The target is RusA, a prophage-encoded Holliday junction resolvase: MTCLERTEVKLGASSSLAAVINFVVDGQPVAKGRPRFARVGKGVKAYTPAKTATYEQQVSWAAKASMCGASPLAGPVELHVLLYMQIPASYSKVKRARAISGDLRPTSKPDLDNVVKGIKDACNKIVWGDDSQVVRIVASKHYAARPFAAVDVKPVEGSL

The starting binder is a 64-residue miniprotein: QDERRRRDRRRRAFLRFRRRLHRAFRRFFRSNPNNGKIDPKDHAKFAEEMERLFEEFRRALRRQ

Predicted structure:
Amino acid sequence: MTCLERTEVKLGASSSLAAVINFVVDGQPVAKGRPRFARVGKGVKAYTPAKTATYEQQVSWAAKASMCGASPLAGPVELHVLLYMQIPASYSKVKRARAISGDLRPTSKPDLDNVVKGIKDACNKIVWGDDSQVVRIVASKHYAARPFAAVDVKPVEGSL
Amino acid sequence: QDERRRRDRRRRAFLRFRRRLHRAFRRFFRSNPNNGKIDPKDHAKFAEEMERLFEEFRRALRRQ
């Protein structure tokens, strides 16, 4: 019970208690795409799945942990993705402060939609049964001193 | 025995991290009801809170 949080979700003119799934993935968000051989750079020697895993695998592990053994959500869901990107080391102190405060937003690669696609694919069969259940996506890209992705999935009003 | 104690501490640290994470998410999304239109200051606060949670979690895992 404490592993899955249930919360009141506004569904049209009514409210109901439903499971809301959220998790974070530590580290720089990475776009779905063709990795270079840097992935053969032997994160294997670190011997932890997180060190050898693709970003999608890391997302899947975080998603699975957040489900706490529960079955995938049924019905329509809304996916909210917040990306907090690493601030370039080349930024001046002033520019870094603006990045931290949120006054400066990232406009470089990776593209927001490509990262979201990878996260969505990584949640398949874990958070939901089929990608078609995702009926709304809200996403944004920001800076942070420590990079991570925050993912929130909630049921949406609708007949099954 | 030492491995079991280490595993139990890690589990407790993870559960505490999860609980605090859920509370942070609820606070963040409750204060931003406009479905994805979120003030930059709120993002900065959320990111700062997440940084604190990650640090506390990592510290708990590094127990000597």

The binder lays two helices, joined by a loop, across the target's strands. There the target offers nonpolar and aromatic side chains (V24, L82, Y84, F148, A150) among polar ones (N22, D26, H80, H142, D152). All structures and outcomes here are computed rather than measured, with each variant judged at its modelled interface. Substitutions are always in the binder, and each variant is made from and compared with the current lead, initially the starting design.

## Positions 18 and 25

Are R18→Q and F25→H bad news for binding? Yes, predicted binding worsens. In the first helix, R18 loses its hydrogen bonds to the backbone of target C3 and S66. H25 keeps most of the phenylalanine's packing, including target V24 and A150, and hydrogen-bonds to target D152. Burying a polar ring may be costly, but either substitution could be responsible.

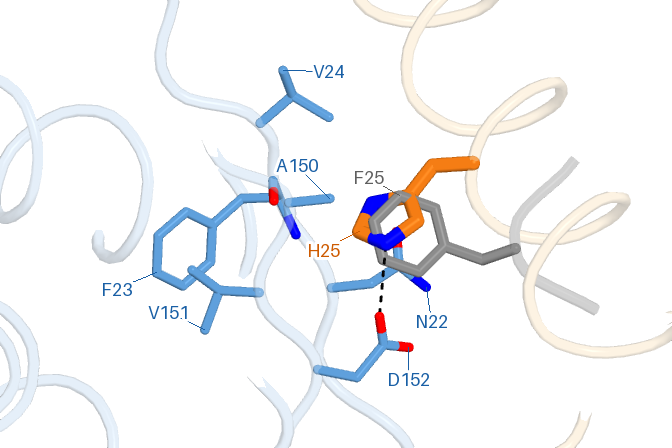
F25→H beside target N22, F23, V24, A150, V151 and D152, with the old side chain gray, the new one orange and target residues blue. The close-ups each come from a single predicted structure, whose polar contacts are dashed; the text goes by what most predictions agree on, which may be fewer bonds.

## Positions 18 and 36

Is it true that R18→Q with G36→Q would impair recognition of the target? No, predicted recognition stays about steady, and the lead stands. Q18 still rests against target S66 without the arginine's hydrogen bonds, while loop position 36 has no lasting contact either way. Those bonds seem dispensable, which casts suspicion on H25 in the previous variant.

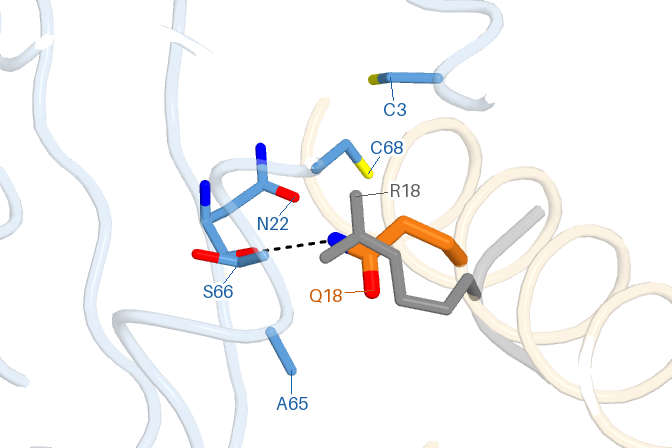
R18→Q near target C3, N22, A65, S66 and C68.

## Positions 15 and 25

Do L15→S and F25→A improve affinity? Yes, predicted affinity improves, and this variant becomes the current lead. Position 15, in the first helix, makes no steady contact before or after. A25 only grazes target N22, V24 and A150, but the binder shifts and its F29 gains packing on target A150 and V151. Removing one ring may let the other settle, although the two substitutions are not tested separately.

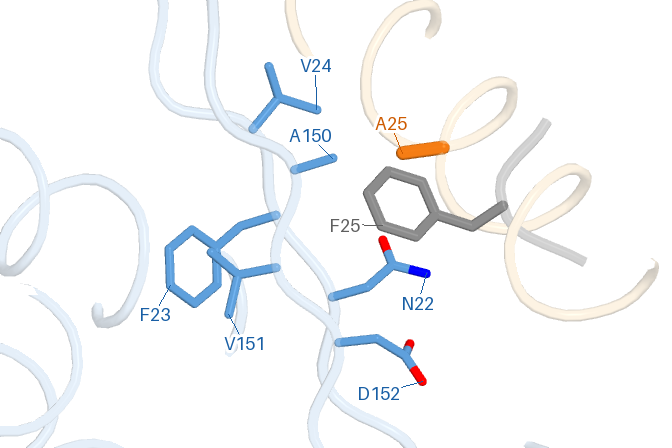
F25→A facing target N22, F23, V24, A150, V151 and D152.

## Positions 25 and 30

How does binding shift, if at all, with A25→E and R30→Q? It is predicted to fall sharply, with no reliable placement of the binder. In the lead, R30 merely brushes target T7, and A25 faces target V24 and A150. A glutamate there would plausibly bury a charge close to the acidic target D152, though R30→Q may contribute.

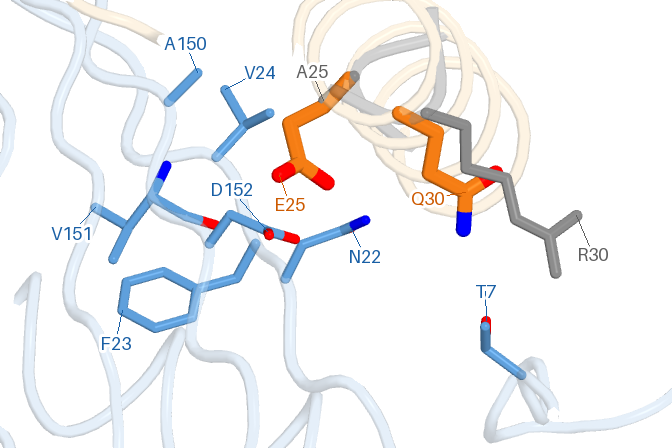
A25→E and R30→Q laid onto the lead's pose, near target T7, N22, V24, A150 and D152.

## Positions 26, 46 and 51

Do R26→Q, F46→R and E51→D together favour binding or disfavour it? They strongly disfavour it in the prediction, which finds no dependable pose. In the lead, R26 forms a salt bridge with target E5, and E51 hardly reaches target A145. F46, in the second helix, packs against target Y84, F148 and A150. A charge on that hydrophobic patch is a likely problem, but three simultaneous changes leave the cause open.

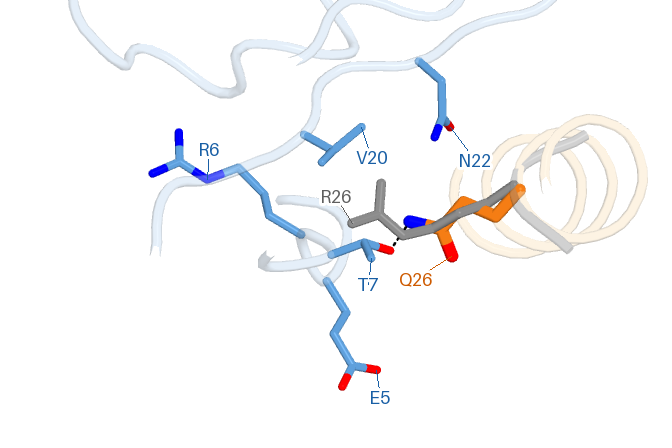
R26→Q near target E5, R6, T7, V20 and N22.

## Position 50

Is M50→N bad news for binding? Yes, predicted binding is far worse, and the binder cannot be placed with confidence. M50 reaches from the second helix to target V24 and F148. Asparagine is shorter and polar, and those side chains offer its amide no hydrogen-bonding partner. As the only change, it suggests that this position needs hydrophobic bulk.

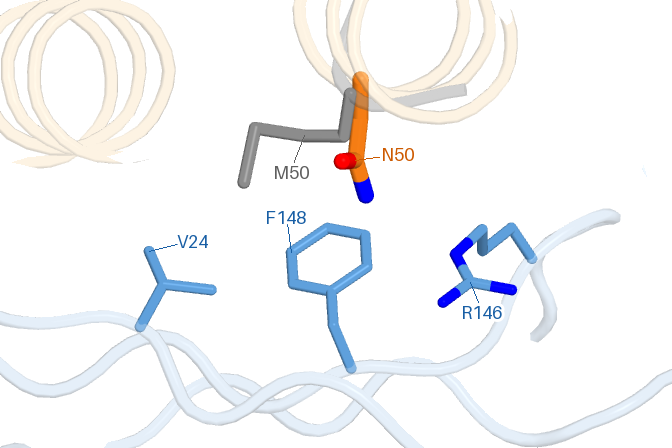
M50→N laid onto the lead's pose, beside target V24, R146 and F148.

## Positions 14 and 34

Would F14→L with N34→R impair recognition? No, predicted recognition is about the same, so the lead is kept. Neither residue at position 14 holds a contact in this pose. In the loop, N34 skims target H80, R136 and K154, while R34 skims only K154. Binder N35 also loses its packing on target V138, apparently at little cost.

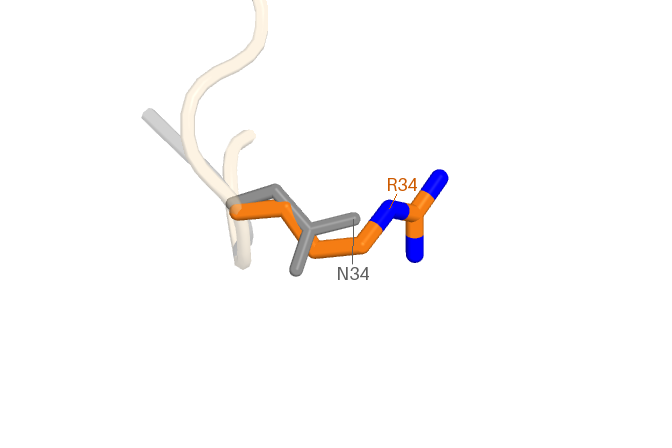
N34→R, with no target residue close enough to be drawn.

## Positions 25 and 29

Do A25→F and F29→R improve affinity? No, predicted affinity drops. F25 recovers its old packing and the binder shifts. R29 forms a salt bridge with target D152, but sits near the like-charged target K154 and gives up the ring's packing on target H80, L82, A150, V151 and D152. The salt bridge seems poor compensation, although the restored bulk at position 25 may also hurt.

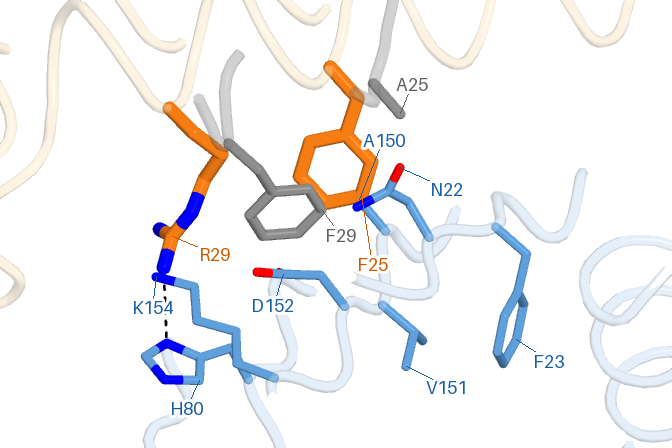
F29→R and A25→F near target N22, F23, H80, A150, V151, D152 and K154.

## Positions 29 and 33

How does binding shift with F29→L and P33→N? It shifts steeply downward in the model, leaving no trustworthy pose. Leucine is hydrophobic but lacks the broad ring that spans target H80, L82 and A150. The backbone of P33 hydrogen-bonds to target K154 in the lead, and replacing proline may loosen the loop. Either loss could matter.

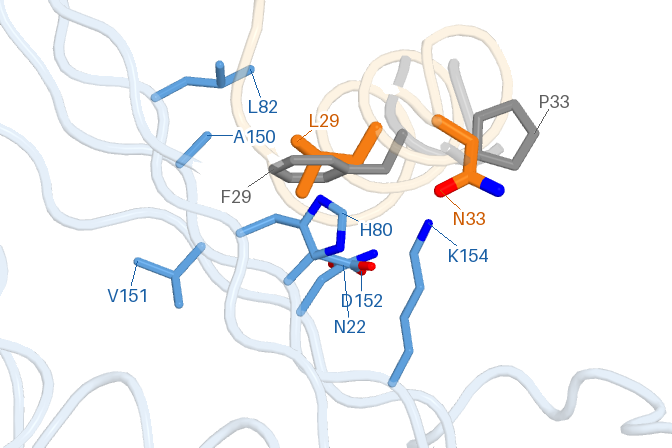
F29→L and P33→N laid onto the lead's pose, near target H80, L82, A150, D152 and K154.

## Positions 29, 46 and 54

Do F29→I, F46→Y and F54→V favour binding or disfavour it? They are predicted to disfavour it heavily, and no convincing complex emerges. Isoleucine removes the ring at position 29, tyrosine adds a hydroxyl where F46 meets target Y84, F148 and A150, and valine shortens the side chain that lies against target R146. The three effects cannot be separated.

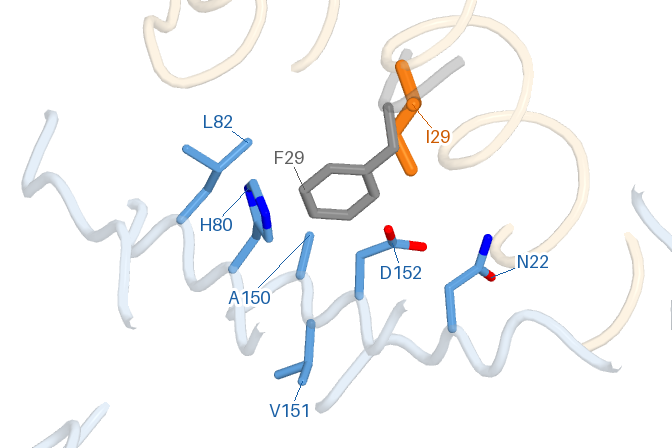
F29→I laid onto the lead's pose, near target N22, H80, L82, A150, V151 and D152.

## Positions 21, 29 and 43

Are L21→V, F29→T and H43→A bad news for binding? Yes, computed binding is much worse, without a reliable pose. All three shrink a contacting side chain. In the lead, L21 touches target V24, F29 covers the patch around target L82, and H43 both packs against and hydrogen-bonds to target Y84 and H142. Weakening both helices at once probably removes too much support.

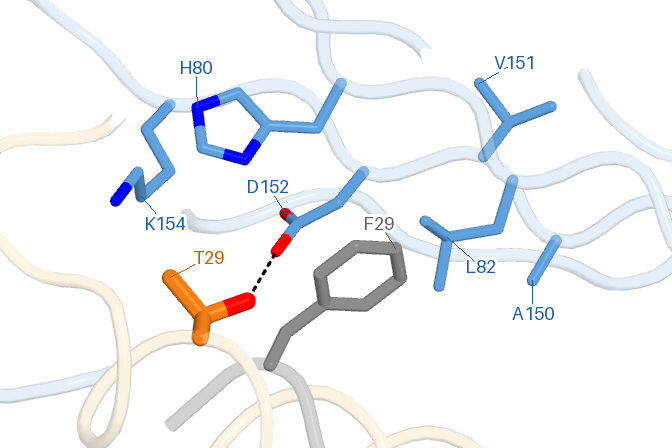
F29→T near target H80, L82, A150, V151, D152 and K154.

## Position 47

Is it true that A47→R would impair recognition? Yes, predicted recognition is severely impaired. A47, in the second helix, lightly touches target Y84, A144 and F148. Arginine packs on Y84 and hydrogen-bonds to the backbone of target A99, I100 and Y143, but the binder moves. Its H43 loses the bond to target H142, and its P40 leaves target G102. The long side chain appears to gain contacts at the expense of the overall fit.

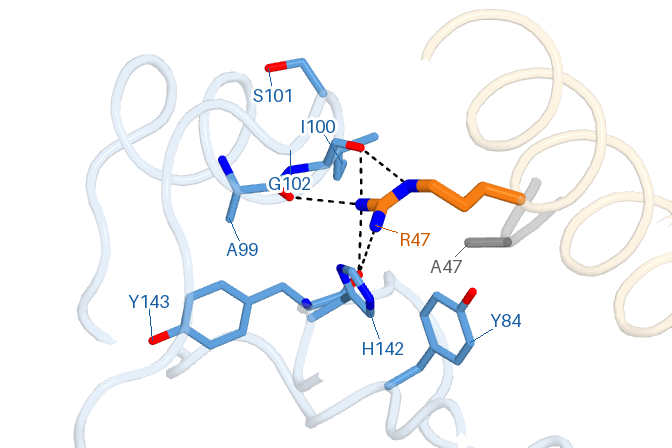
A47→R among target Y84, A99, I100, S101, G102, H142 and Y143.

## Positions 26 and 51

Do R26→N and E51→I improve affinity? Yes, modelled affinity rises, making this the current lead. N26 trades the salt bridge with target E5 for hydrogen bonds to target T7 and N22. I51 packs on target A145 and R146, where glutamate scarcely made contact. The pose shifts, and binder H22 gains packing on target L4 and hydrogen bonds to target N22 and the E5 backbone. Both helices may fit more closely, so neither substitution gets sole credit.

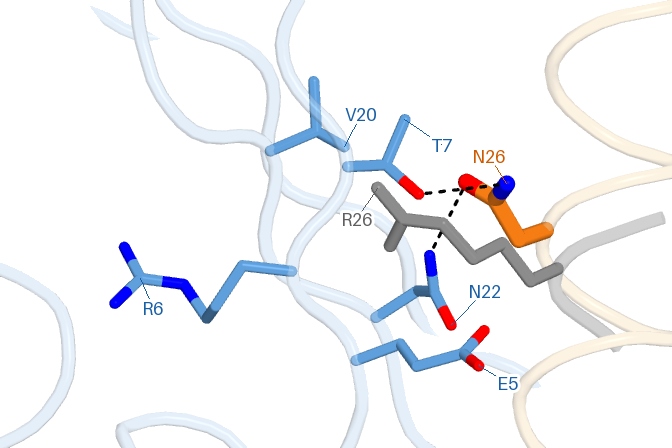
R26→N near target E5, R6, T7, V20 and N22.

## Positions 10, 14 and 30

How does binding shift with R10→L, F14→Y and R30→L? It is predicted to drop a long way. In the current lead, R30 forms a salt bridge with target D152, while F14 packs on target Y47 and R10 grazes it. None of the replacements holds a steady contact, and binder H22 loses target L4. Leucine cannot pair with an aspartate's charge, so the lost bridge is a plausible part of the cost.

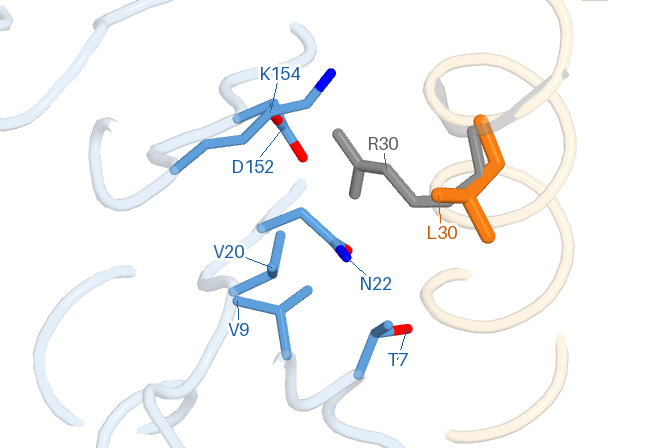
R30→L near target T7, V9, V20, N22, D152 and K154.

## Position 32

Does N32→I favour binding or disfavour it? It favours it in the prediction, and the variant becomes the current lead. N32 has no steady contact from its place in the loop, whereas isoleucine packs against target H80. This lone substitution probably helps by extending the nonpolar surface beside binder F29.

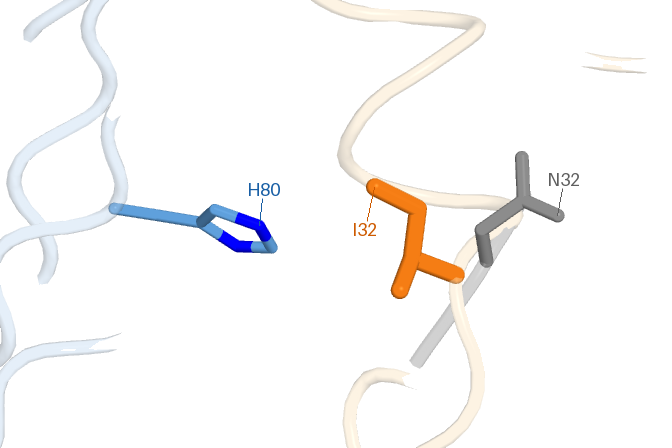
N32→I beside target H80.

## Positions 11, 19 and 50

Are R11→M, R19→Q and M50→I bad news for binding? No, predicted binding improves, and all three pass into the current lead. Position 11 stays clear of the target, and Q19 packs on target L4 as arginine did. Unlike the earlier asparagine, I50 preserves hydrophobic contact with target V24 and F148. Binder F54 moves from target F148 to V24. These modest contact changes do not clearly explain the gain.

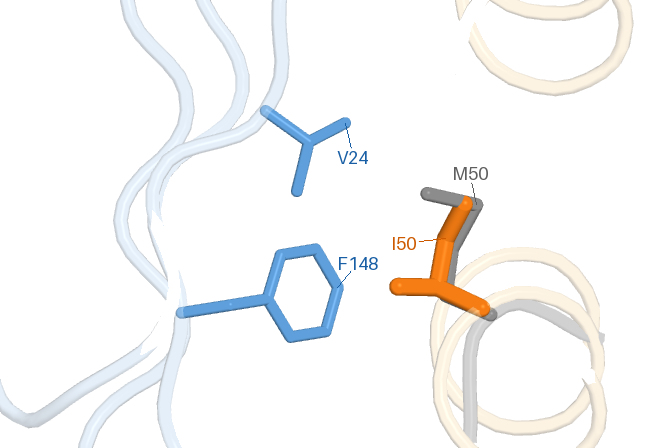
M50→I against target V24 and F148.

## Position 21

Would L21→T impair recognition? No, predicted recognition holds about steady, so the substitution is not kept. L21 only just reaches target V24 in the current lead, and threonine packs against it. Binder R18 gains contact with target A65, while binder H22 gains a hydrogen bond to target T7 but loses target L4. The exchanges appear to balance.

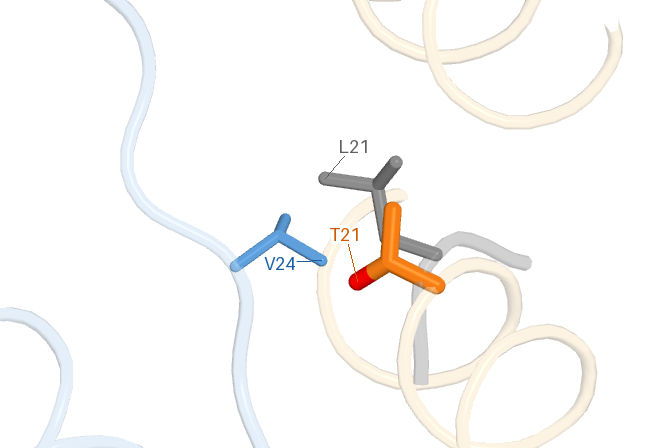
L21→T beside target V24.

## What the target wants

The best design carries R11→M, L15→S, R19→Q, F25→A, R26→N, N32→I, M50→I and E51→I. It has a confidently modelled interface and is predicted to bind far better than the start.

Its sequence is: QDERRRRDRRMRAFSRFRQRLHRAANRFFRSIPNNGKIDPKDHAKFAEEIIRLFEEFRRALRRQ

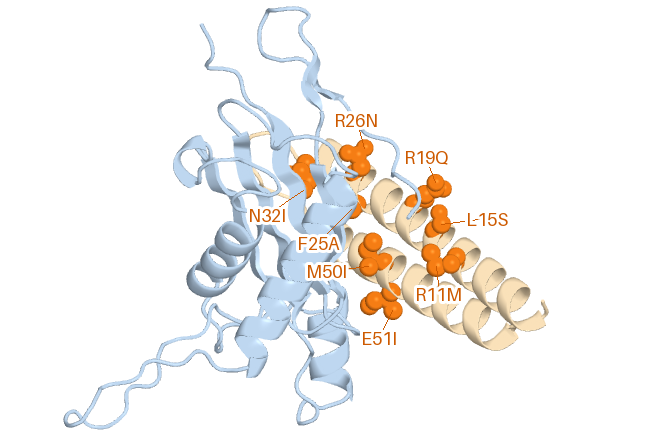
The whole final complex, with the target pale blue, the binder pale orange and side chains that differ from the start as orange spheres.

The predictions favour a hydrophobic centre, with binder F29 over target H80, L82 and A150, binder F46 against target Y84 and F148, and a nonpolar residue at binder position 50 on target V24 and F148. Isoleucines at binder positions 32 and 51 extend that surface to target H80 and to target A145 and R146. Alanine suits binder positions 25 and 47.

Around this centre, the favoured design uses polar side chains with specific partners. Binder H22 and N26 hydrogen-bond to target N22, binder R30 pairs with target D152, and binder H43 bonds to target Y84 and H142.

The clearest changes to avoid, each tested alone, are asparagine at binder position 50 and arginine at 47. Every variant that replaces F29 or F46, or enlarges A25, is also predicted to bind worse, though always in company with other substitutions. Overall, the predictions favour close packing over a new charged contact that disturbs it.